Scientist: Let's put both sequences down first. The target is a Resolvase HTH domain-containing protein from Vagococcus, possibly one domain of it: MKIGFIRGLTVNAEMANSCDKIIFADDTKGVSQAITAFIDEYAEEELFFQSLVELRLQISQMLPILEKANERCVTIRFIDKGHLPQLTDREYMRVLLGFSRQEKKIRSICTKESLARVRLEGTVIGRPAISTTTINEIRSLSHQHGKSIREVSAICGVSIGTVHKYAKK
Scientist: The binder is a 70-residue minibinder, and this starting design is our first baseline: MSLSEIFTQLRDLFLDLADLVNSGDKDKEKINELKEAAMELKADYEAQGEEDEDYEEFFEIFFSLFKRLQ

A model of the two together, with the target as the first chain:
């Protein structure tokens, strides 16, 4: 059977058309426990979530859920993969699991270090808006100085894709 | 380069690729630049000496995406 899990109050048509049965979360003891119980009960079925946004979960909160699914040999299917729509269901689950594990490792390191010196950089999924000053610096280094994309990325403190986007203009 | 630095750059490469796909802009030059950056990052991962299954999976998935996007 195709079994969907919904944390919210409404089922969209895409979820309703994809699933034979819809389970609404009983999250009185927390959503992680509700999802874990769902996986345990329906481990032999095809399991569907709408998205991380619908579950209202950050990637770091997904770790116990994704490890449970991996232990049970369950591939959770996300109908909306957000920014990564080209991934298969297996690939999407593996990327989320790996990201969750790496974020846990980083958080553990920061906790062990002195809190007086902690400045957390890059803990947020997503990028800050790029300034006009930084765009002009990218163009200058690329056009006038012949720097490689990787060199410009390091000098300007921006991603390689950001350098590529602005260096051509 | 440490594993945590490699992770940060790999995450950014995934997001950059996603932005390219979501924009509908299939500029071959942009795609090849991201692929080359990923190949350099994989070389850095191999040079640092510590093996990690999650990173090996990240690289496999990333390069599989390029094969499908052409």

Scientist: Where on the target does the binder sit?

Colleague: Mostly on helical residues from R90 to I106, plus the loop from H83 to T88, a turn at G126 to P128, and a patch from S159 to H164. The site mixes positive charge (R90, R94, R101, K105) with greasy surface such as V95, F99 and I106. The binder's helices 1 and 3 make most of the starting contacts. Structures and binding verdicts alike are computed here; none of them is a measurement.

Scientist: Take the mutant with three changes, E33K, E40P and D54Y. Does the binder become less sticky toward the target?

Colleague: Yes, much less sticky, by the prediction, so the baseline stays. D54, on helix 3, packs against the target's G98 and forms a salt bridge with its R101. E33 and E40, on helix 2, have no steady target contact. The model can't place the mutant's interface reliably, so there are no new contacts to read. Tyrosine has no negative charge to offer R101, which may be part of the loss, but the three changes aren't separated.

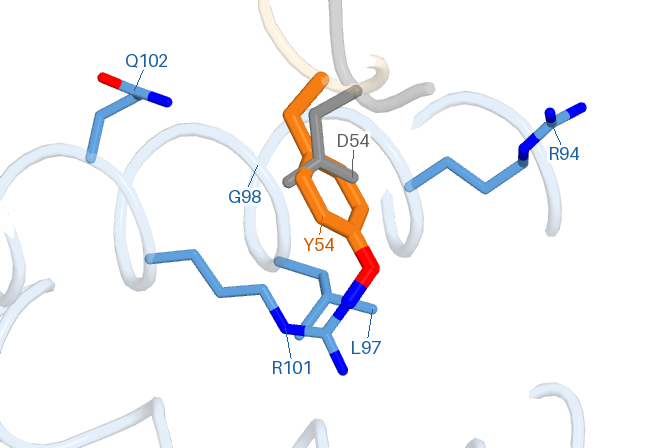
Close-up of the D54Y change, old side chain in gray and new one in orange, with the target's R94, L97, G98, R101 and Q102 in blue. These views use one predicted model apiece and draw its polar contacts as dashes; the discussion ignores those that don't recur across predictions.

Scientist: Next, R11H together with A18I, both on helix 1. Is that pair likely to make the binder stickier?

Colleague: No, likely less sticky, and the baseline is kept. R11 only grazes the target's F99, while A18 packs on its H83. The mutant gets no trustworthy predicted interface, so the contacts don't say which change hurts, or why.

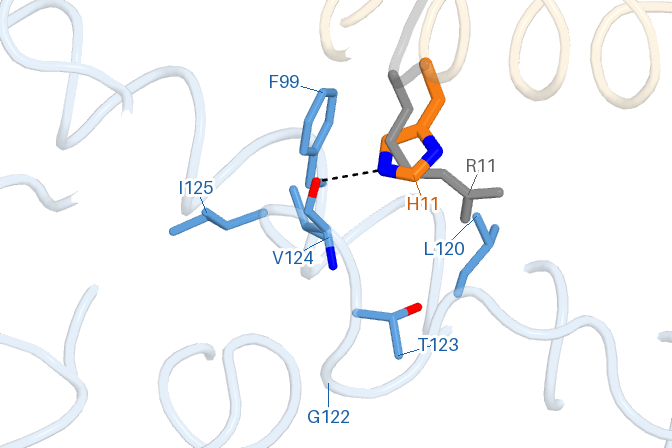
Close-up of the R11H change, with the target's F99, L120, G122, T123, V124 and I125 drawn.

Scientist: What happens to binding in the mutant with F7L, Q9F and D44M?

Colleague: It likely goes down, by a wide margin, so we stay with the baseline. F7, on helix 1, packs on the target's F99, Q102 and I106. Q9 on the same helix and D44 on helix 2 have no steady target contact. Again the model settles on no dependable interface. Leucine is smaller than phenylalanine and not aromatic, so it may cover F99 less well, though the other two changes could share the blame.

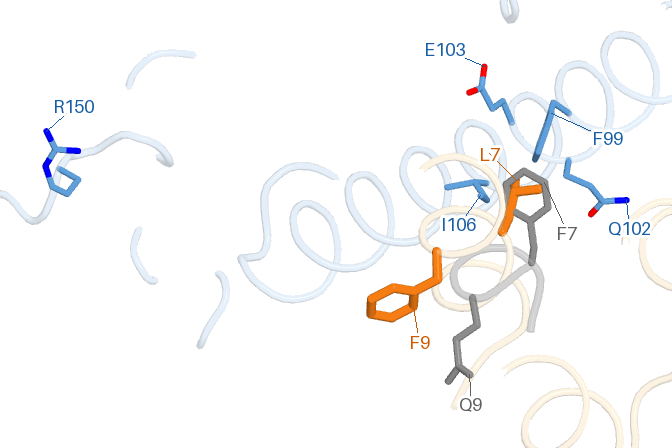
Close-up of the F7L and Q9F changes, with the target's F99, Q102, E103, I106 and R150 drawn.

Scientist: Now F58N alone, on helix 3. Should I expect it to leave binding intact, or change it?

Colleague: Change it, for the worse, according to the model; the baseline holds. F58 packs on the target's G98 and F99. With asparagine there, no reliable interface is predicted. The likely reason is polarity: a small polar side chain is a poor partner for a greasy residue like F99.

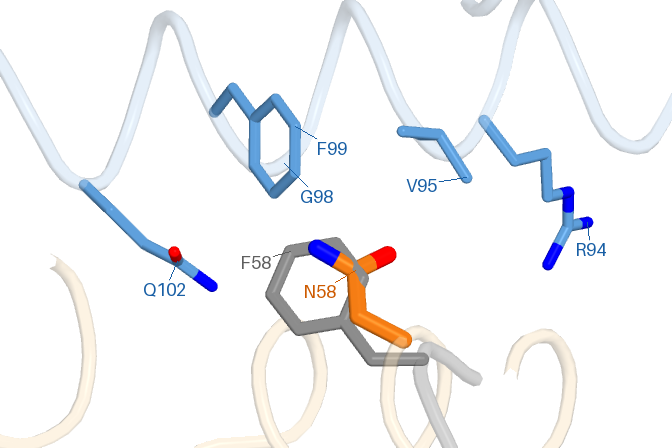
Close-up of the F58N change, with the target's R94, V95, G98, F99 and Q102 drawn.

Scientist: We need to decide which designs to keep. Should the mutant with R11Q and D27R bind worse than the baseline?

Colleague: No, about the same is expected, so it doesn't replace the baseline. Q11 now packs on the target's F99, where R11 barely reached it. D27 sits in a loop away from the target, and R27 makes no steady contact either. The binder's D54 also picks up an H-bond to the target's Q102. These small gains don't shift the prediction.

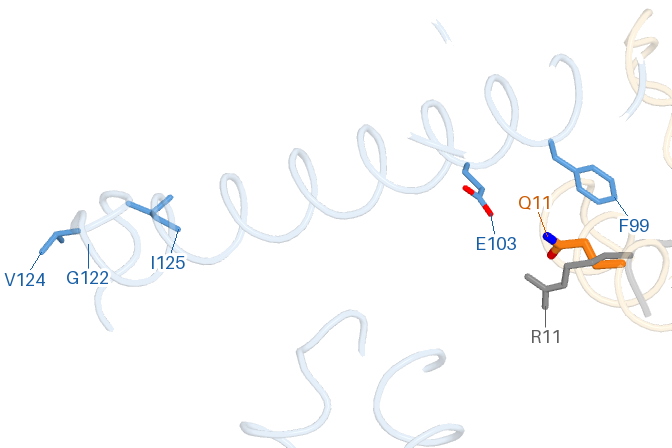
Close-up of the R11Q change, with the target's F99, E103, G122, V124 and I125 drawn.

Scientist: With T8Y and L15F, both on helix 1, does the binder become less sticky?

Colleague: No, it becomes stickier in the prediction, and this mutant is the new baseline. Neither T8 nor L15 had a steady target contact. Y8 now packs on the target's I106, and F15 packs on its G126. Nearby, the binder's S4 also reaches I106, F14 packs on F99, and D54 H-bonds to Q102. Larger aromatic side chains probably cover more of the target here, but the two changes came as a pair, so neither can claim the gain.

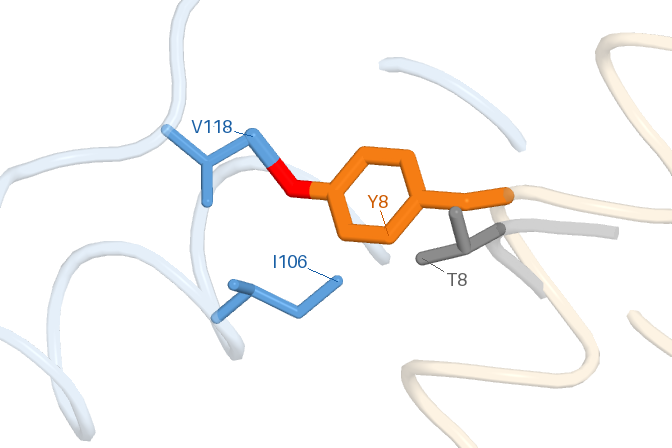
Close-up of the T8Y change, with the target's I106 and V118 drawn.

Scientist: On that new baseline, is the mutant with L20M, E33D and R68K likely to be stickier?

Colleague: No, likely far less sticky, so it isn't carried forward. L20, on helix 1, touches nothing on the target, and neither does M20. In this baseline E33 H-bonds to the target's H164, and D33 loses that. R68, near the end of helix 3, has an H-bond to the backbone of Q86 and a salt bridge with E91; K68 keeps only the H-bond. Those lost polar contacts may contribute, but they seem modest for so large a drop.

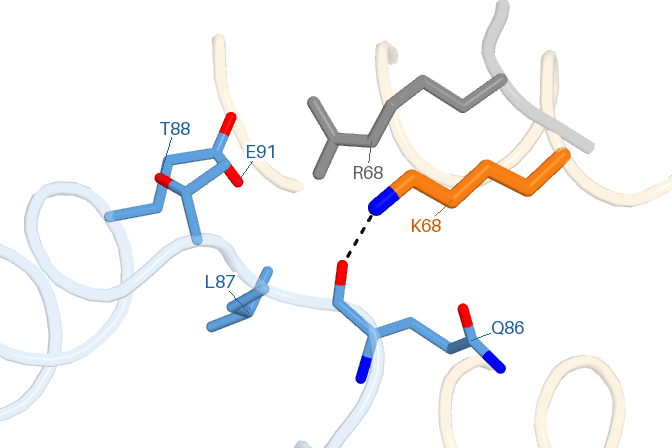
Close-up of the R68K change, with the target's Q86, L87, T88 and E91 drawn.

Scientist: What happens to binding with Y55I, on helix 3?

Colleague: It likely goes down, and the baseline remains. Y55 both packs on and H-bonds to the target's Q102, while I55 has no steady contact. The binder's D54 loses its own H-bond to Q102, F7 lets go of I106 and F14 of F99. A new salt bridge from D44 to R150, and F58 packing on V95, don't make up for it. Isoleucine can't H-bond through its side chain, which probably matters beside a polar residue like Q102.

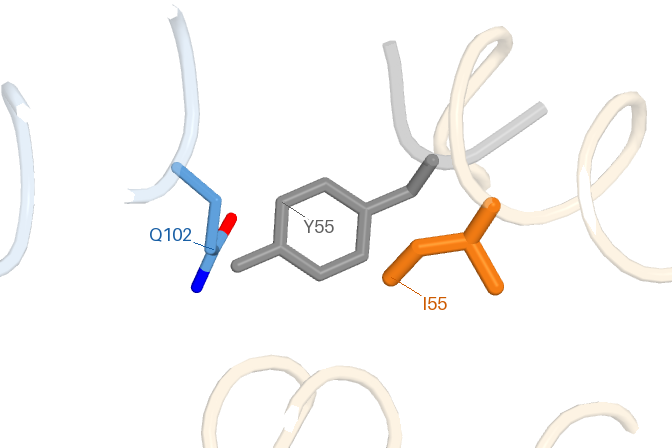
Close-up of the Y55I change, with the target's Q102 drawn.

Scientist: Here E33D and R68K return, this time with F14I. Should I expect binding to stay intact, or change?

Colleague: Change it, for the better, and by a lot in the prediction. This is the new baseline. F14, on helix 1, packed on the target's L84, V95 and F99; I14 keeps only F99. Next to it, though, F15 gains L84 and F99. D33 keeps the H-bond to H164 and packs on it, K68 packs on Q86, and L34 reaches I160. A smaller side chain at 14 may leave F15 more room. So E33D and R68K needn't be harmful. The two mutants differ in L20M and F14I, but we can't say how much each matters.

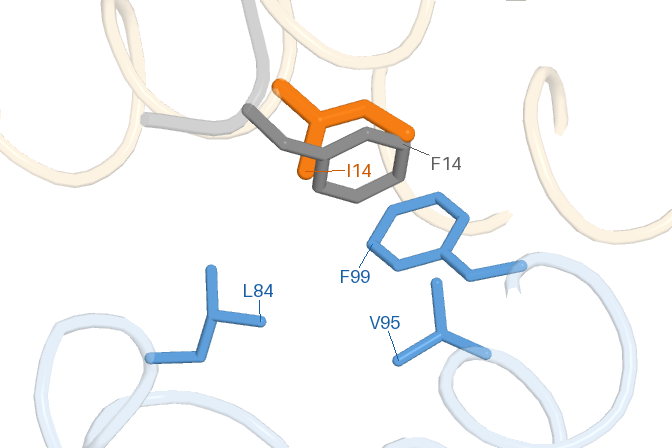
Close-up of the F14I change, with the target's L84, V95 and F99 drawn.

Scientist: Should the V21M mutant, on helix 1, bind worse than this baseline?

Colleague: Yes, worse than the baseline, by the prediction, so it is dropped. Both V21 and M21 pack on the target's Q86, so the local contact explains little. The losses are elsewhere: I14 from F99, L34 from I160, and the E53 salt bridge with R101. K68 does gain a salt bridge with E91. Why one methionine would cause all this isn't clear from the contacts.

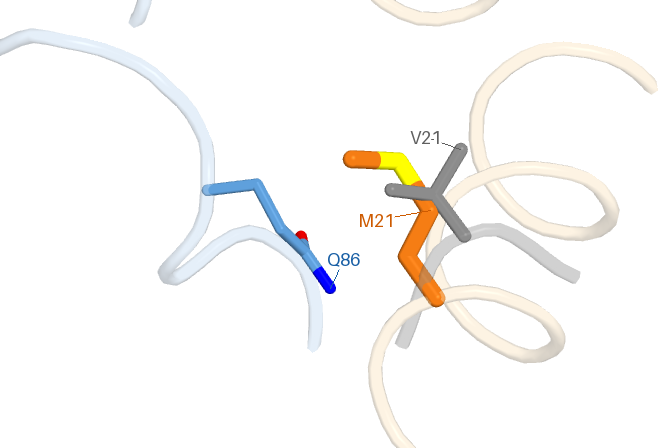
Close-up of the V21M change, with the target's Q86 drawn.

Scientist: And S64R, on helix 3: does it make the binder less sticky?

Colleague: No, stickier, the model says, and it becomes the baseline. S64 barely met the target's E91. R64 packs on E91, forms a salt bridge with it, and H-bonds to the backbone of Q86. Also, D54 gains a salt bridge with R94, and K68 an H-bond to Q86. Placing a positive charge beside the negative E91 is the likely reason.

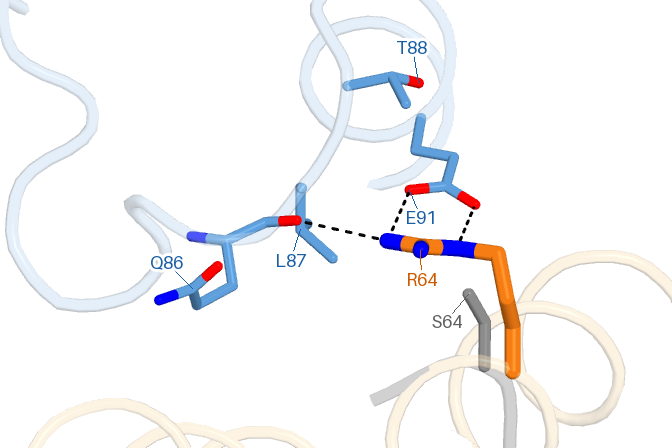
Close-up of the S64R change, with the target's Q86, L87, T88 and E91 drawn.

Scientist: Is I14Y with Y55Q likely to make it stickier still?

Colleague: No, likely less sticky, so the baseline stands. Y14 touches more than I14 did, packing on the target's L84 and V95 as well as F99. But F15 loses F99, and S4 and Y8 both lose I106. Q55 swaps the packing on Q102 for an H-bond to K105. The bulk of Y14 may crowd its neighbors, though the pair can't be split.

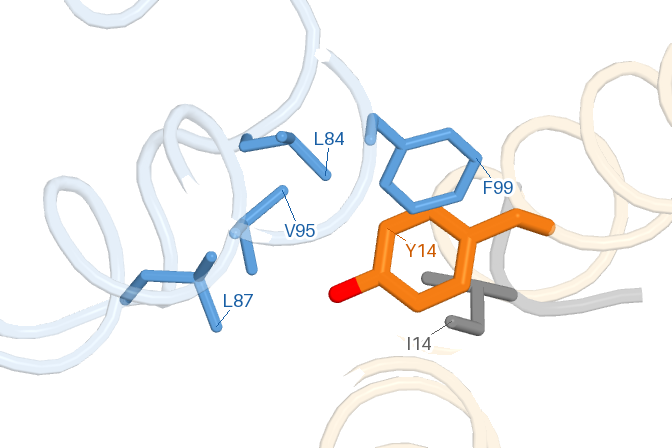
Close-up of the I14Y change, with the target's L84, L87, V95 and F99 drawn.

Scientist: What happens to binding with F15V alone?

Colleague: It likely goes down sharply, and the baseline is unchanged. F15 packs on five target residues: H83, L84, F99, G126 and R127. V15 keeps only H83. R11 also loses its H-bond to the backbone of G126, and D16 its salt bridge with R127. Valine is probably just too small to span that surface.

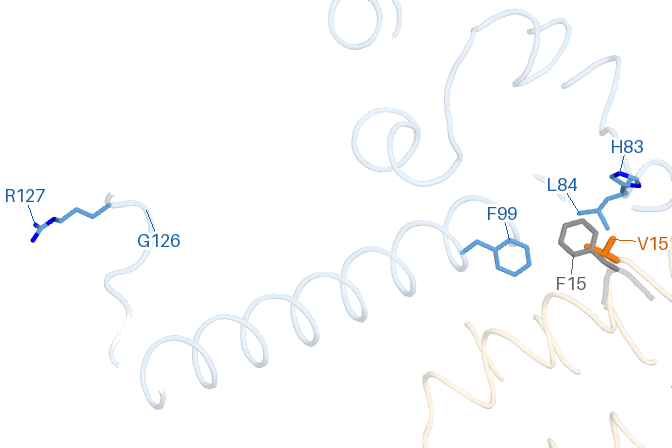
Close-up of the F15V change, with the target's H83, L84, F99, G126 and R127 drawn.

Scientist: E53F, at the start of helix 3. Does it leave binding intact, or change it?

Colleague: Change it, much for the worse, in the prediction; we keep the baseline. E53 has a salt bridge with the target's R101, and F53 has no steady contact. D54 also loses its salt bridge with R94. Giving up a negative charge in front of these arginines likely costs more than an aromatic ring returns.

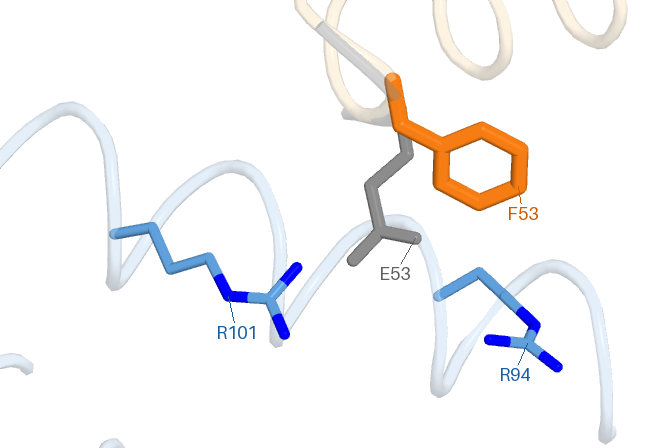
Close-up of the E53F change, with the target's R94 and R101 drawn.

Scientist: For our keep list, should E57P, further along helix 3, bind worse than the baseline?

Colleague: Yes, far worse is predicted, so it's not kept. E57 forms a salt bridge with the target's R90 and packs on R94. The mutant has no interface the model can stand behind. Proline carries no charge for R90, and it also fits poorly inside a helix; this change can't tell those two effects apart.

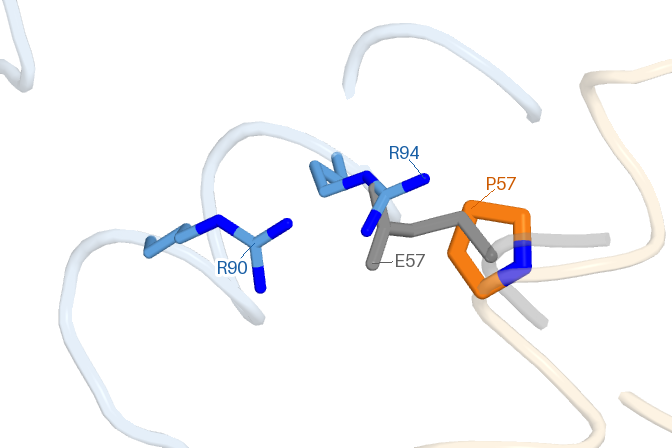
Close-up of the E57P change, with the target's R90 and R94 drawn.

Scientist: Position 15 again, now F15Q with N22V, both on helix 1. Does the binder become less sticky?

Colleague: Yes, much less sticky, the model suggests, and the baseline stays. F15 has the broad packing we just discussed. N22 H-bonds to the backbone of the target's H83 and packs on P85. No dependable interface is predicted for the mutant. Glutamine is polar and lacks the ring, and valine can't replace N22's H-bond, so either change could be costly.

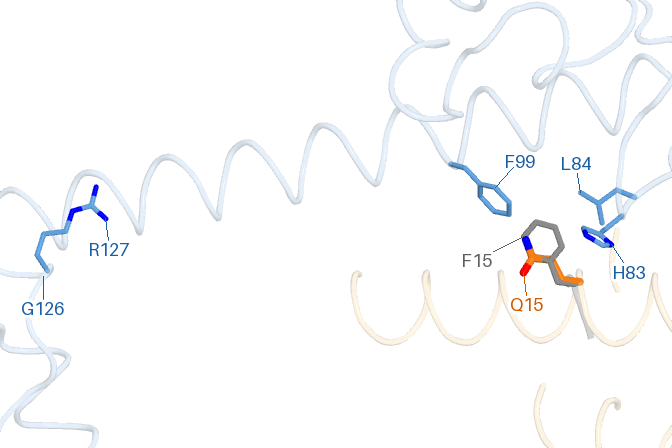
Close-up of the F15Q change, with the target's H83, L84, F99, G126 and R127 drawn.

Scientist: D16E on helix 1, with K30R on helix 2, keeps both charges. Is it likely to be stickier?

Colleague: No, likely less sticky, so the baseline holds. D16 has a salt bridge with the target's R127 and H-bonds to S159 and the backbone of G161. E16 has no steady contact. K30 packs on H164, and R30 doesn't. Since the charges are unchanged, side-chain size is the likelier issue, though we can't say at which position.

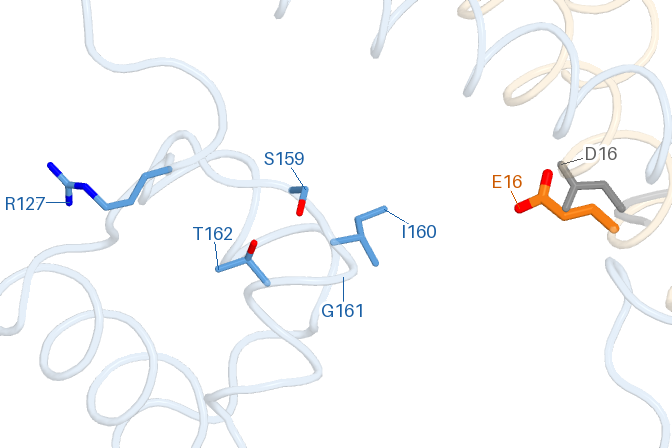
Close-up of the D16E change, with the target's R127, S159, I160, G161 and T162 drawn.

Scientist: What happens to binding with D52N and R64Y?

Colleague: It likely goes down, by a large step, and the baseline is kept. D52, in the loop before helix 3, H-bonds to the target's Q102 and has a salt bridge with K105; N52 hardly meets either. Y64 packs on L87 but gives up R64's salt bridge with E91 and its H-bond to the backbone of Q86. Both changes remove a charge that faces its opposite, which probably explains the drop, though not how it divides.

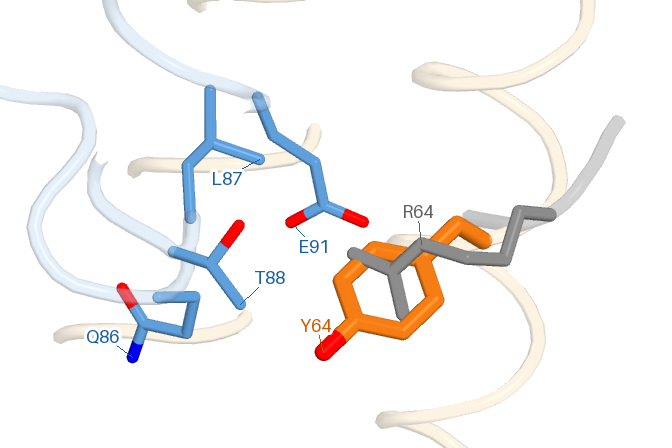
Close-up of the R64Y change, with the target's Q86, L87, T88 and E91 drawn.

Scientist: So which design is best overall?

Colleague: The S64R mutant, which also carries T8Y, L15F, F14I, E33D and R68K. It is predicted to bind far better than the starting design, with a confident interface: MSLSEIFYQLRDLIFDLADLVNSGDKDKEKINDLKEAAMELKADYEAQGEEDEDYEEFFEIFFRLFKKLQ

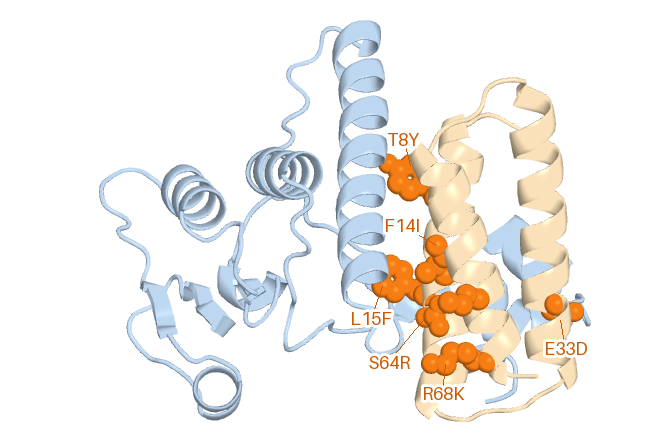
The whole final complex, target in pale blue and binder in pale orange, with the side chains that differ from the start as orange spheres.

Scientist: What does this target want from a binder, then?

Colleague: The predictions favor a greasy core on helix 1, bordered by well-matched charges. F15 is the clearest case: it wants a large aromatic, and valine alone is much worse. Position 14 seems to prefer a compact greasy residue such as isoleucine, though its changes always came with others. F58 should stay greasy to meet F99, and F7 probably should too.

On helix 3, keep negative charge facing the target's arginines: E53 and E57 have single-change support, while D54 was only tested in a group. R64 suits E91, and Y55 suits Q102. D52 and D16 look valuable for K105 and R127, with less certainty because their changes were paired.

What to avoid is removing a charge that has an opposite partner, shrinking F15, or putting a proline in helix 3. And don't just count contacts: Y14 gained some, yet its mutant is still predicted to be worse.